Mutating a minibinder against Burkholderia tail completion protein gp17

The target is tail completion protein gp17 from Burkholderia, or possibly one domain of it: MADADSLTAAALRSVTAMKTYPDQAPAGAKPPYAVYQVVGGIGVVDLDNDPDDLQNARMQVAIWSPDKGESVRCMREARRAMMRAGAVPIGAPTSAFETDTKLYGRRLDFSIWFKE

The starting minibinder is: QSEFVSRLSPRRGRDFTAWATQLYRTLLADAGGEDPEEEAARALRDALARIFDDDGDLDEFVRQIRRAAQ

Backbone model:
Amino acid sequence: MADADSLTAAALRSVTAMKTYPDQAPAGAKPPYAVYQVVGGIGVVDLDNDPDDLQNARMQVAIWSPDKGESVRCMREARRAMMRAGAVPIGAPTSAFETDTKLYGRRLDFSIWFKE
Amino acid sequence: QSEFVSRLSPRRGRDFTAWATQLYRTLLADAGGEDPEEEAARALRDALARIFDDDGDLDEFVRQIRRAAQ
Repeated sequence: MADADSLTAAALRSVTAMKTYPDQAPAGAKPPYAVYQVVGGIGVVDLDNDPDDLQNARMQVAIWSPDKGESVRCMREARRAMMRAGAVPIGAPTSAFETDTKLYGRRLDFSIWFKE
Repeated sequence: QSEFVSRLSPRRGRDFTAWATQLYRTLLADAGGEDPEEEAARALRDALARIFDDDGDLDEFVRQIRRAAQ
């Protein structure tokens, strides 16, 4: 199975209204866009006894748009795509706002198991 | 308990099983067809097959998850 980043990139590709980027958007990225990054994971270090190198990542997806409604709609589509790819949403989406860029953010974390 | 889960440590096995159960419930809530339980079970199996080789242990694990989610 692809790693957590590859799974996320493939799933988010189906959300046609937005571009997706790992970690940060490039300069000049046009909203709406999503960034995704691993922010943690369920970790039990058992280096000697994990027969399949099974790992967990907590993947944060953040969608940015000058229109709050668009960020909400894009996140709804992204959540569906992620769960269909095997990522479990953690909690409910949260709101953010970036004053420098005037972009509304919509964030949701996902639990992803993968084979390293 | 399925054979592949029994190869994990007890803590990791519980965490993975809880995750799979939550995934199934989430897929079930989103399913809209005539047989939403089968739709959700198939989607869960497909997601698990991306992690592990497809074999009979996955089918038994999916059945276990369906029972636990009832």

Every structure here is predicted, and every outcome rests on a computed score for the interface rather than on a measurement.

Step 1 makes F16M and D30Y in the binder's second helix, and the variant scores far below the starting design, which remains the reference. Originally, F16 rests against target L54 and W113, while D30 touches target M83 and forms salt bridges with target R80 and R84. The variant cannot be placed reliably, so its contacts are unknown. Losing an aromatic ring or a complementary charge could each be costly, but the pair does not separate them.

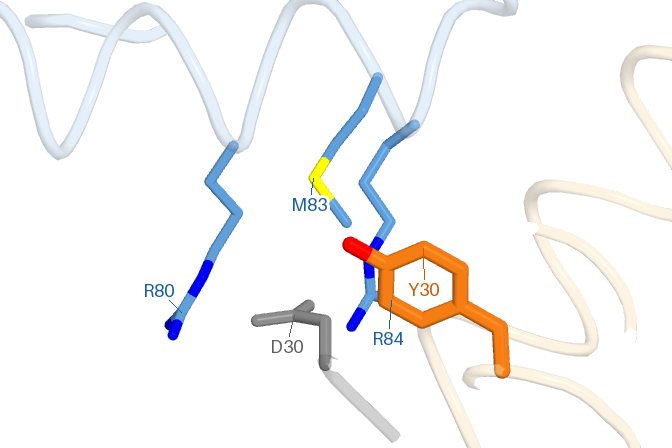
D30Y is overlaid on the earlier pose near target R80, M83 and R84, with the old side chain gray, the new one orange and target residues blue. In every panel, a dashed line is a polar contact in that particular model; the text goes by what most predictions agree on, which may be fewer bonds.

Step 2, L27F in the second helix, is far inferior by the score and is dropped. Leucine touches target M83 and R84, whereas phenylalanine keeps only M83. Binder D30 also loses target M83 and its bridge to R84, and binder R12 leaves target W113. In this sequence, the larger ring may disturb how its neighbors meet the target helix.

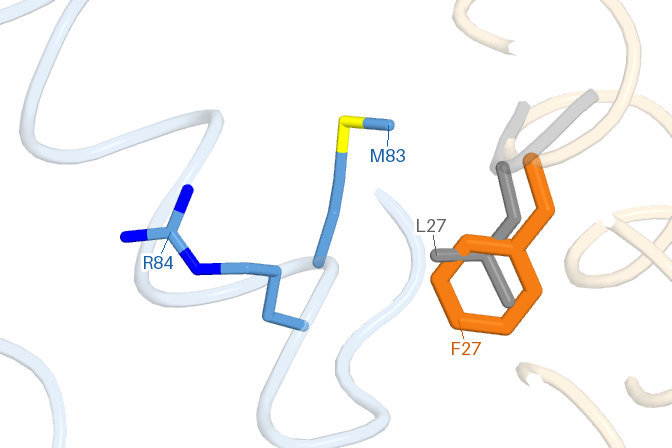
L27F is shown beside target M83 and R84.

Step 3 pairs D15R in the second helix with R50V in the third, and the result falls far below the reference. Arginine 15 keeps the aspartate's contacts with target I42 and W113 and adds V44. Valine 50 gives up a hydrogen bond to the backbone of target A85 and only grazes target A2. A short nonpolar side chain cannot make that bond, which may matter, although the charge reversal at 15 could also be responsible.

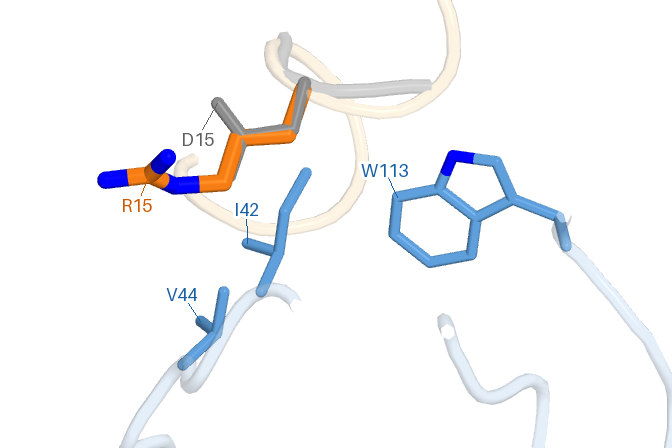
D15R is shown with target I42, V44 and W113.

Step 4, T26D in the second helix, scores above the starting design and becomes the reference. Threonine lies against target M83 and P89, and aspartate retains only M83, so the direct contacts do not explain the gain. One possible contribution is the added negative charge near target R79, on a helix rich in arginine, though no salt bridge appears.

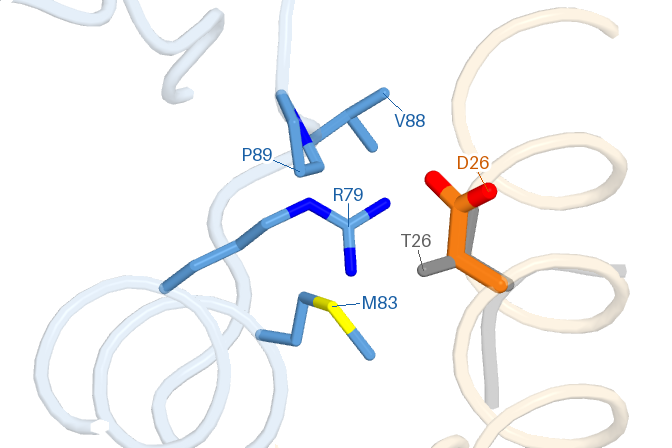
T26D is shown among target R79, M83, V88 and P89.

Step 5 combines R7K in the first helix with W19F in the second, scores about level with the reference, and is not kept. Either residue at 7 merely brushes the target around D52. Phenylalanine 19 preserves the tryptophan's packing against target V88, S111 and W113, but loses G86 and the hydrogen bond to the S111 backbone. A smaller ring seems adequate here, perhaps helped by new contacts from binder F4 and I51 to target L54.

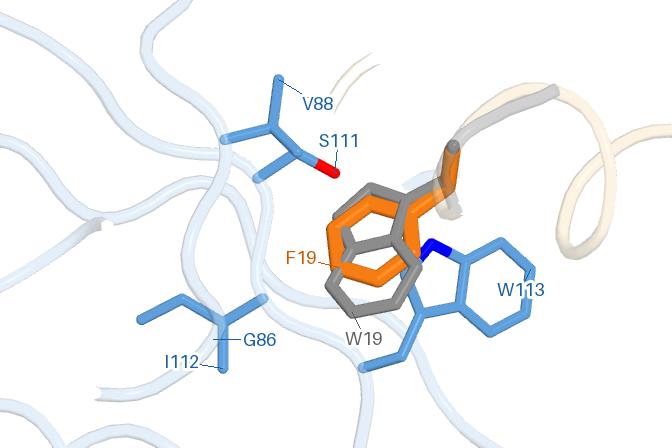
W19F is shown with target G86, V88, S111 and W113.

Step 6 makes R12D in the second helix and F52Q in a loop, leaving the score essentially unchanged and the reference in place. Position 12 trades a salt bridge with target D50 for contact with target V44. Glutamine 52 lets go of target L54, which binder I51 picks up. That replacement may cushion the loss, and the D50 bridge appears dispensable in this setting.

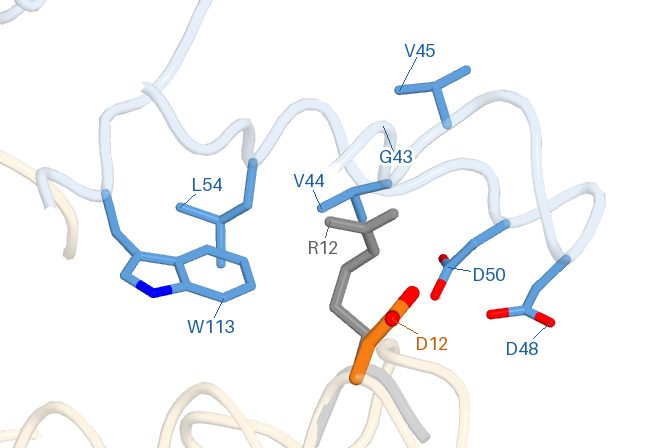
R12D is shown near target V44, D50, L54 and W113.

In step 7, the loop mutation L8M together with D30E roughly ties the reference, and neither is retained. Methionine covers target L54 as leucine does. Glutamate keeps target M83 but bridges to R79 and R80 instead of R80 and R84, and binder E39 also loses its bridge to target R84. The target's arginine cluster seems able to pair with an acid in more than one way.

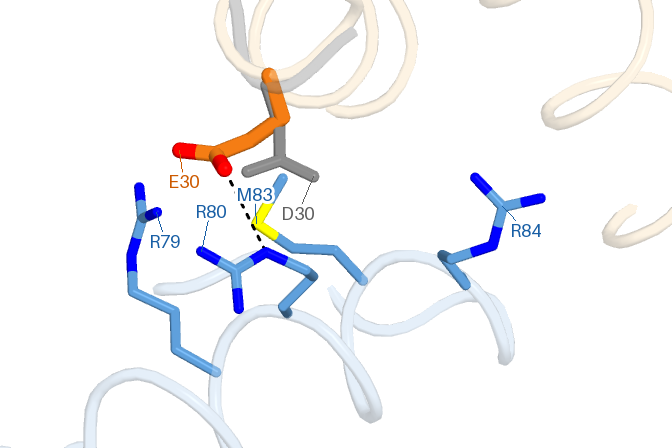
D30E is shown with target R79, R80, M83 and R84.

Step 8 introduces R12Y and D26L, which score on a par with the reference and are set aside. Tyrosine 12 exchanges the bridge to target D50 for packing against target V44. Leucine 26 keeps target M83 and also reaches P89. Nonpolar contact might make up for whatever the aspartate's charge offers, or the two mutations might offset each other.

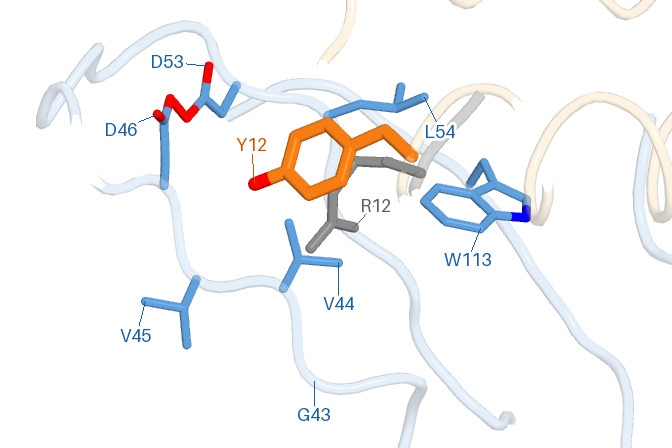
R12Y is shown near target V44, D46, L54 and W113.

Step 9 joins L27F to D46R in the binder's third helix. The pair is superior by the score, so the reference now carries both alongside T26D. Phenylalanine 27 again keeps target M83 and loses R84, while binder position 46 has no stable target contact before or after. Binder F4 gains target D52 and L54, and binder D30 leaves target R80 and M83 to bridge with R79. Since L27F alone scores far lower in step 2, its effect may depend on D26 or R46, or D46R may supply the gain indirectly. Neither mutation can be credited alone.

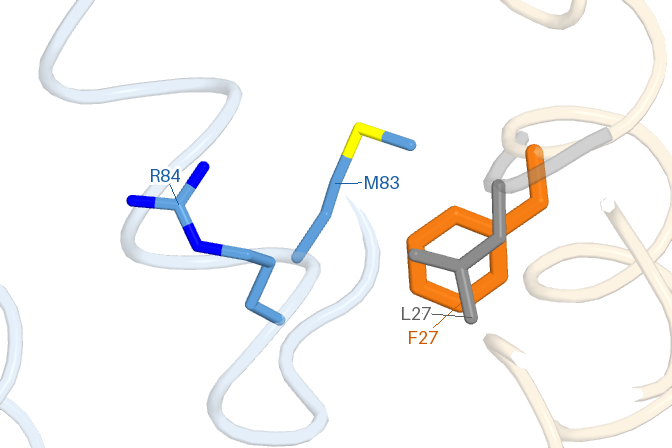
L27F is shown against target M83 and R84.

Step 10, L23V in the middle of the second helix, scores far below this reference. Leucine spans target M83, G86 and V88, but valine reaches only V88. The binder shifts, gaining contacts with target D46 and D53 while binder F4 and R7 lose target D52 and binder D15 loses target W113. Leucine's extra reach probably helps seat the whole helix on this nonpolar patch.

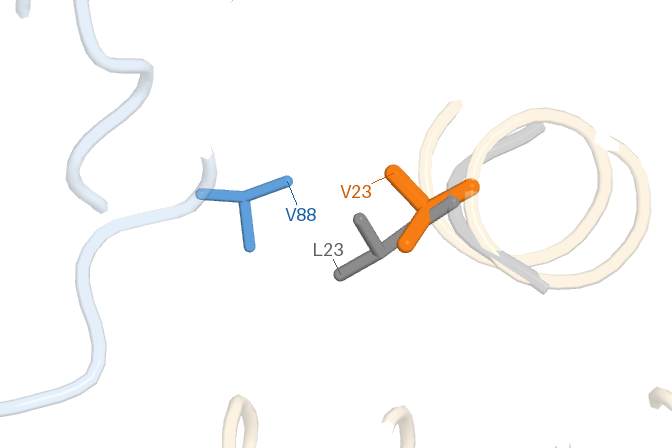
L23V is shown beside target V88, with the old binder overlaid on the new pose.

With R11W and D30F, both in the second helix, step 11 is far inferior by the score. In the reference, R11 has no lasting target contact and D30 pairs with target R79. The variant yields no dependable arrangement of the complex. As in step 1, an aromatic ring replaces the acid at 30, which suggests a poor match to the target's arginines, but both steps include another mutation.

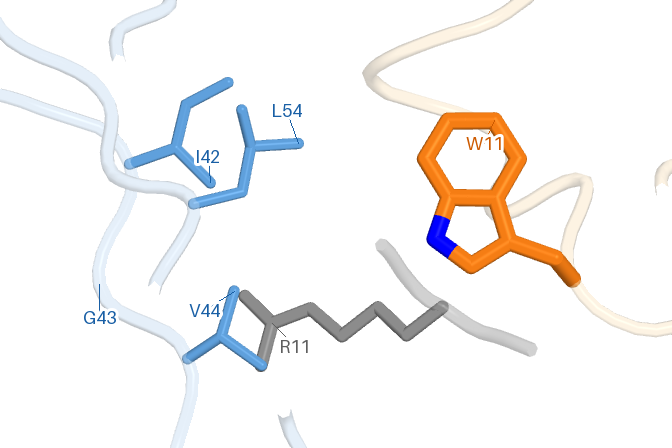
R11W is overlaid on the earlier pose near target I42, G43, V44 and L54.

Step 12 makes R12N alone and lands far below the reference. Here the arginine bridges to target D46 and D50, hydrogen bonds to the backbone of target L54 and lies against target W113. With asparagine, the binder's placement is too uncertain to read contacts. A short neutral side chain presumably cannot maintain this network. The replacements tolerated in steps 6 and 8 come with partner mutations and start from a reference where R12 engages only D50, which may explain the difference.

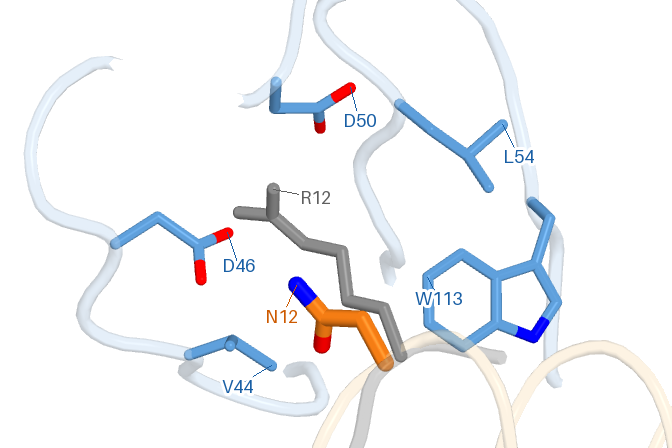
R12N is overlaid on the earlier pose with target V44, D46, D50, L54 and W113.

Step 13, D26N, is inferior by the score. Both side chains touch target M83, but binder D30 switches from target R79 to R80, binder W19 loses target G86, and binder L23 loses M83. Asparagine is close to aspartate in size but uncharged, so charge plausibly helps a small polar residue here. Step 8 cautions that an acid may not be the only option.

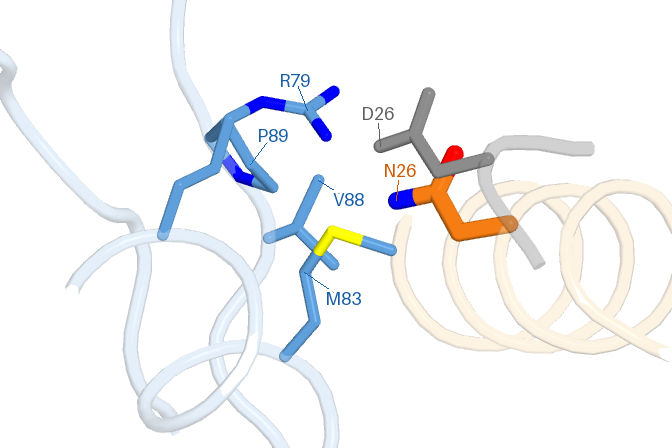
D26N is shown among target R79, M83, V88 and P89.

Step 14, F27I, makes little difference to the score, so phenylalanine stays. Isoleucine also sits against target M83. Binder D30 moves from target R79 back to R80 and M83, while binder R50 loses its bond to the backbone of target A85. Position 27 apparently does not need a ring to serve as a nonpolar partner for the methionine.

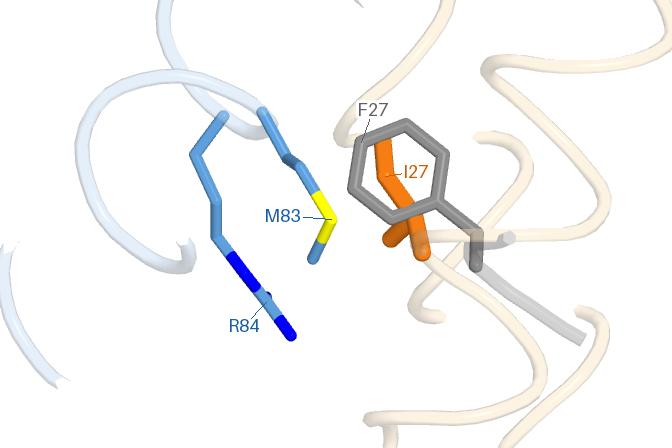
F27I is shown beside target M83 and R84.

Step 15 couples F27I with the binder loop mutation D53E and scores neither clearly above nor below the reference, which stands. Isoleucine again holds target M83, and binder D30 trades target R79 for R80, M83 and R84. Glutamate 53 preserves the salt bridge with target K115 and no longer sits close to the like charge of target D52. Easing that possible repulsion brings no evident benefit.

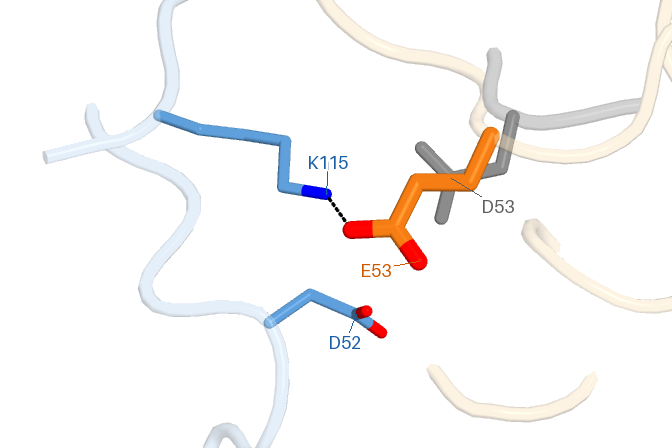
Binder D53E is shown with target D52 and K115.

Step 16 makes S9Q in a loop and F16Y in the second helix, and the variant scores far below the reference. Serine's faint contact with target D46 disappears, while tyrosine 16 still meets target W113. Binder F4 loses target D52, and binder I51 gains target L54. These modest changes do not explain so large a drop. Burying the tyrosine hydroxyl could be costly, but S9Q cannot be excluded.

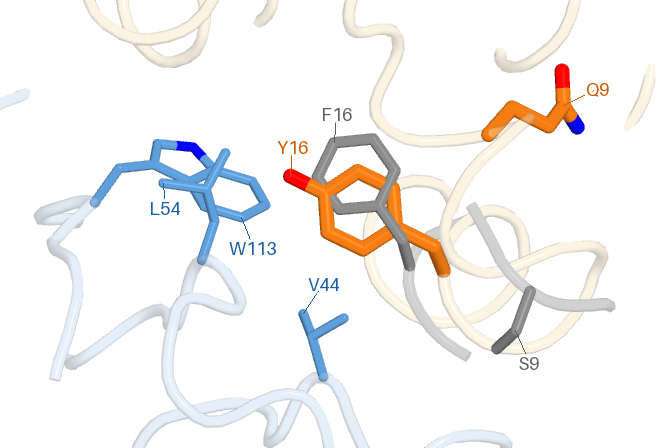
F16Y and S9Q are shown near target V44, L54 and W113, with the old binder overlaid on the new pose.

Step 17, W19E, proves inferior by the score and is not kept. Tryptophan covers target G86, V88, S111 and W113 and bonds to the S111 backbone. Glutamate still touches V88 and W113 and hydrogen bonds to S111 and W113, but binder L23 loses target V88 and binder R50 loses its bond to target G86. Taken with the tolerated phenylalanine in step 5, this suggests that a broad nonpolar face matters more here than hydrogen bonding.

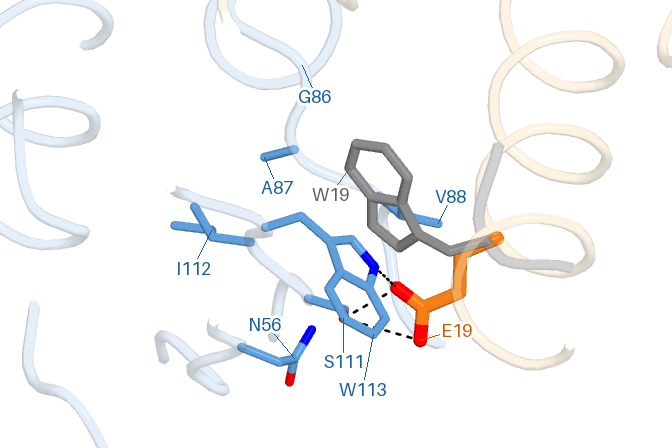
W19E is shown with target G86, V88, S111 and W113.

The best design is the reference from step 9, carrying T26D, L27F and D46R. It scores far above the starting design, and its interface is predicted with confidence. Its sequence is: QSEFVSRLSPRRGRDFTAWATQLYRDFLADAGGEDPEEEAARALRRALARIFDDDGDLDEFVRQIRRAAQ

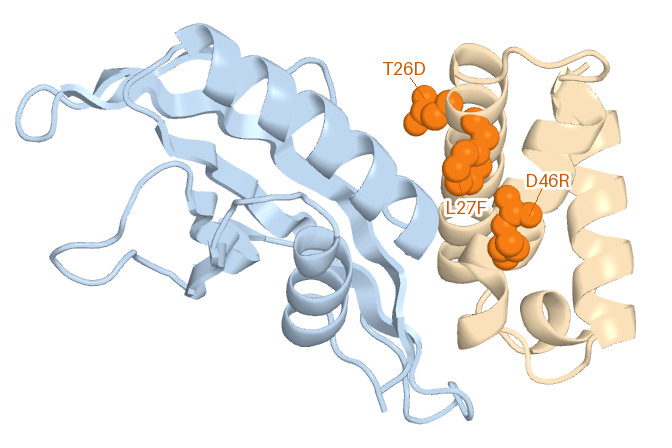
The whole complex is shown with the target pale blue, the binder pale orange and the side chains from T26D, L27F and D46R as orange spheres.

The predictions favor a binder helix that lays nonpolar side chains across target M83, G86, V88 and W113. On the binder, that means leucine at 23, an aromatic ring at 19, and phenylalanine or isoleucine at 27 when D26 and R46 are present. Phenylalanine is the safest choice at 16, although it is only ever changed alongside another mutation.

Around this core, they favor complementary charges: binder acids at 26 and 30 near target R79 and R80, and arginine at 12 where it can reach target D46 and D50. Binder R50 adds hydrogen bonds to the target backbone, either acid at binder 53 pairs with target K115, and binder F4 and L8 cover target L54.

The predictions argue against shortening binder L23 to valine, putting glutamate at 19, or placing asparagine at 12 or 26. Less certainly, because the evidence comes from paired mutations, they also disfavor an aromatic residue at 30 and the combination of arginine at 15 with valine at 50.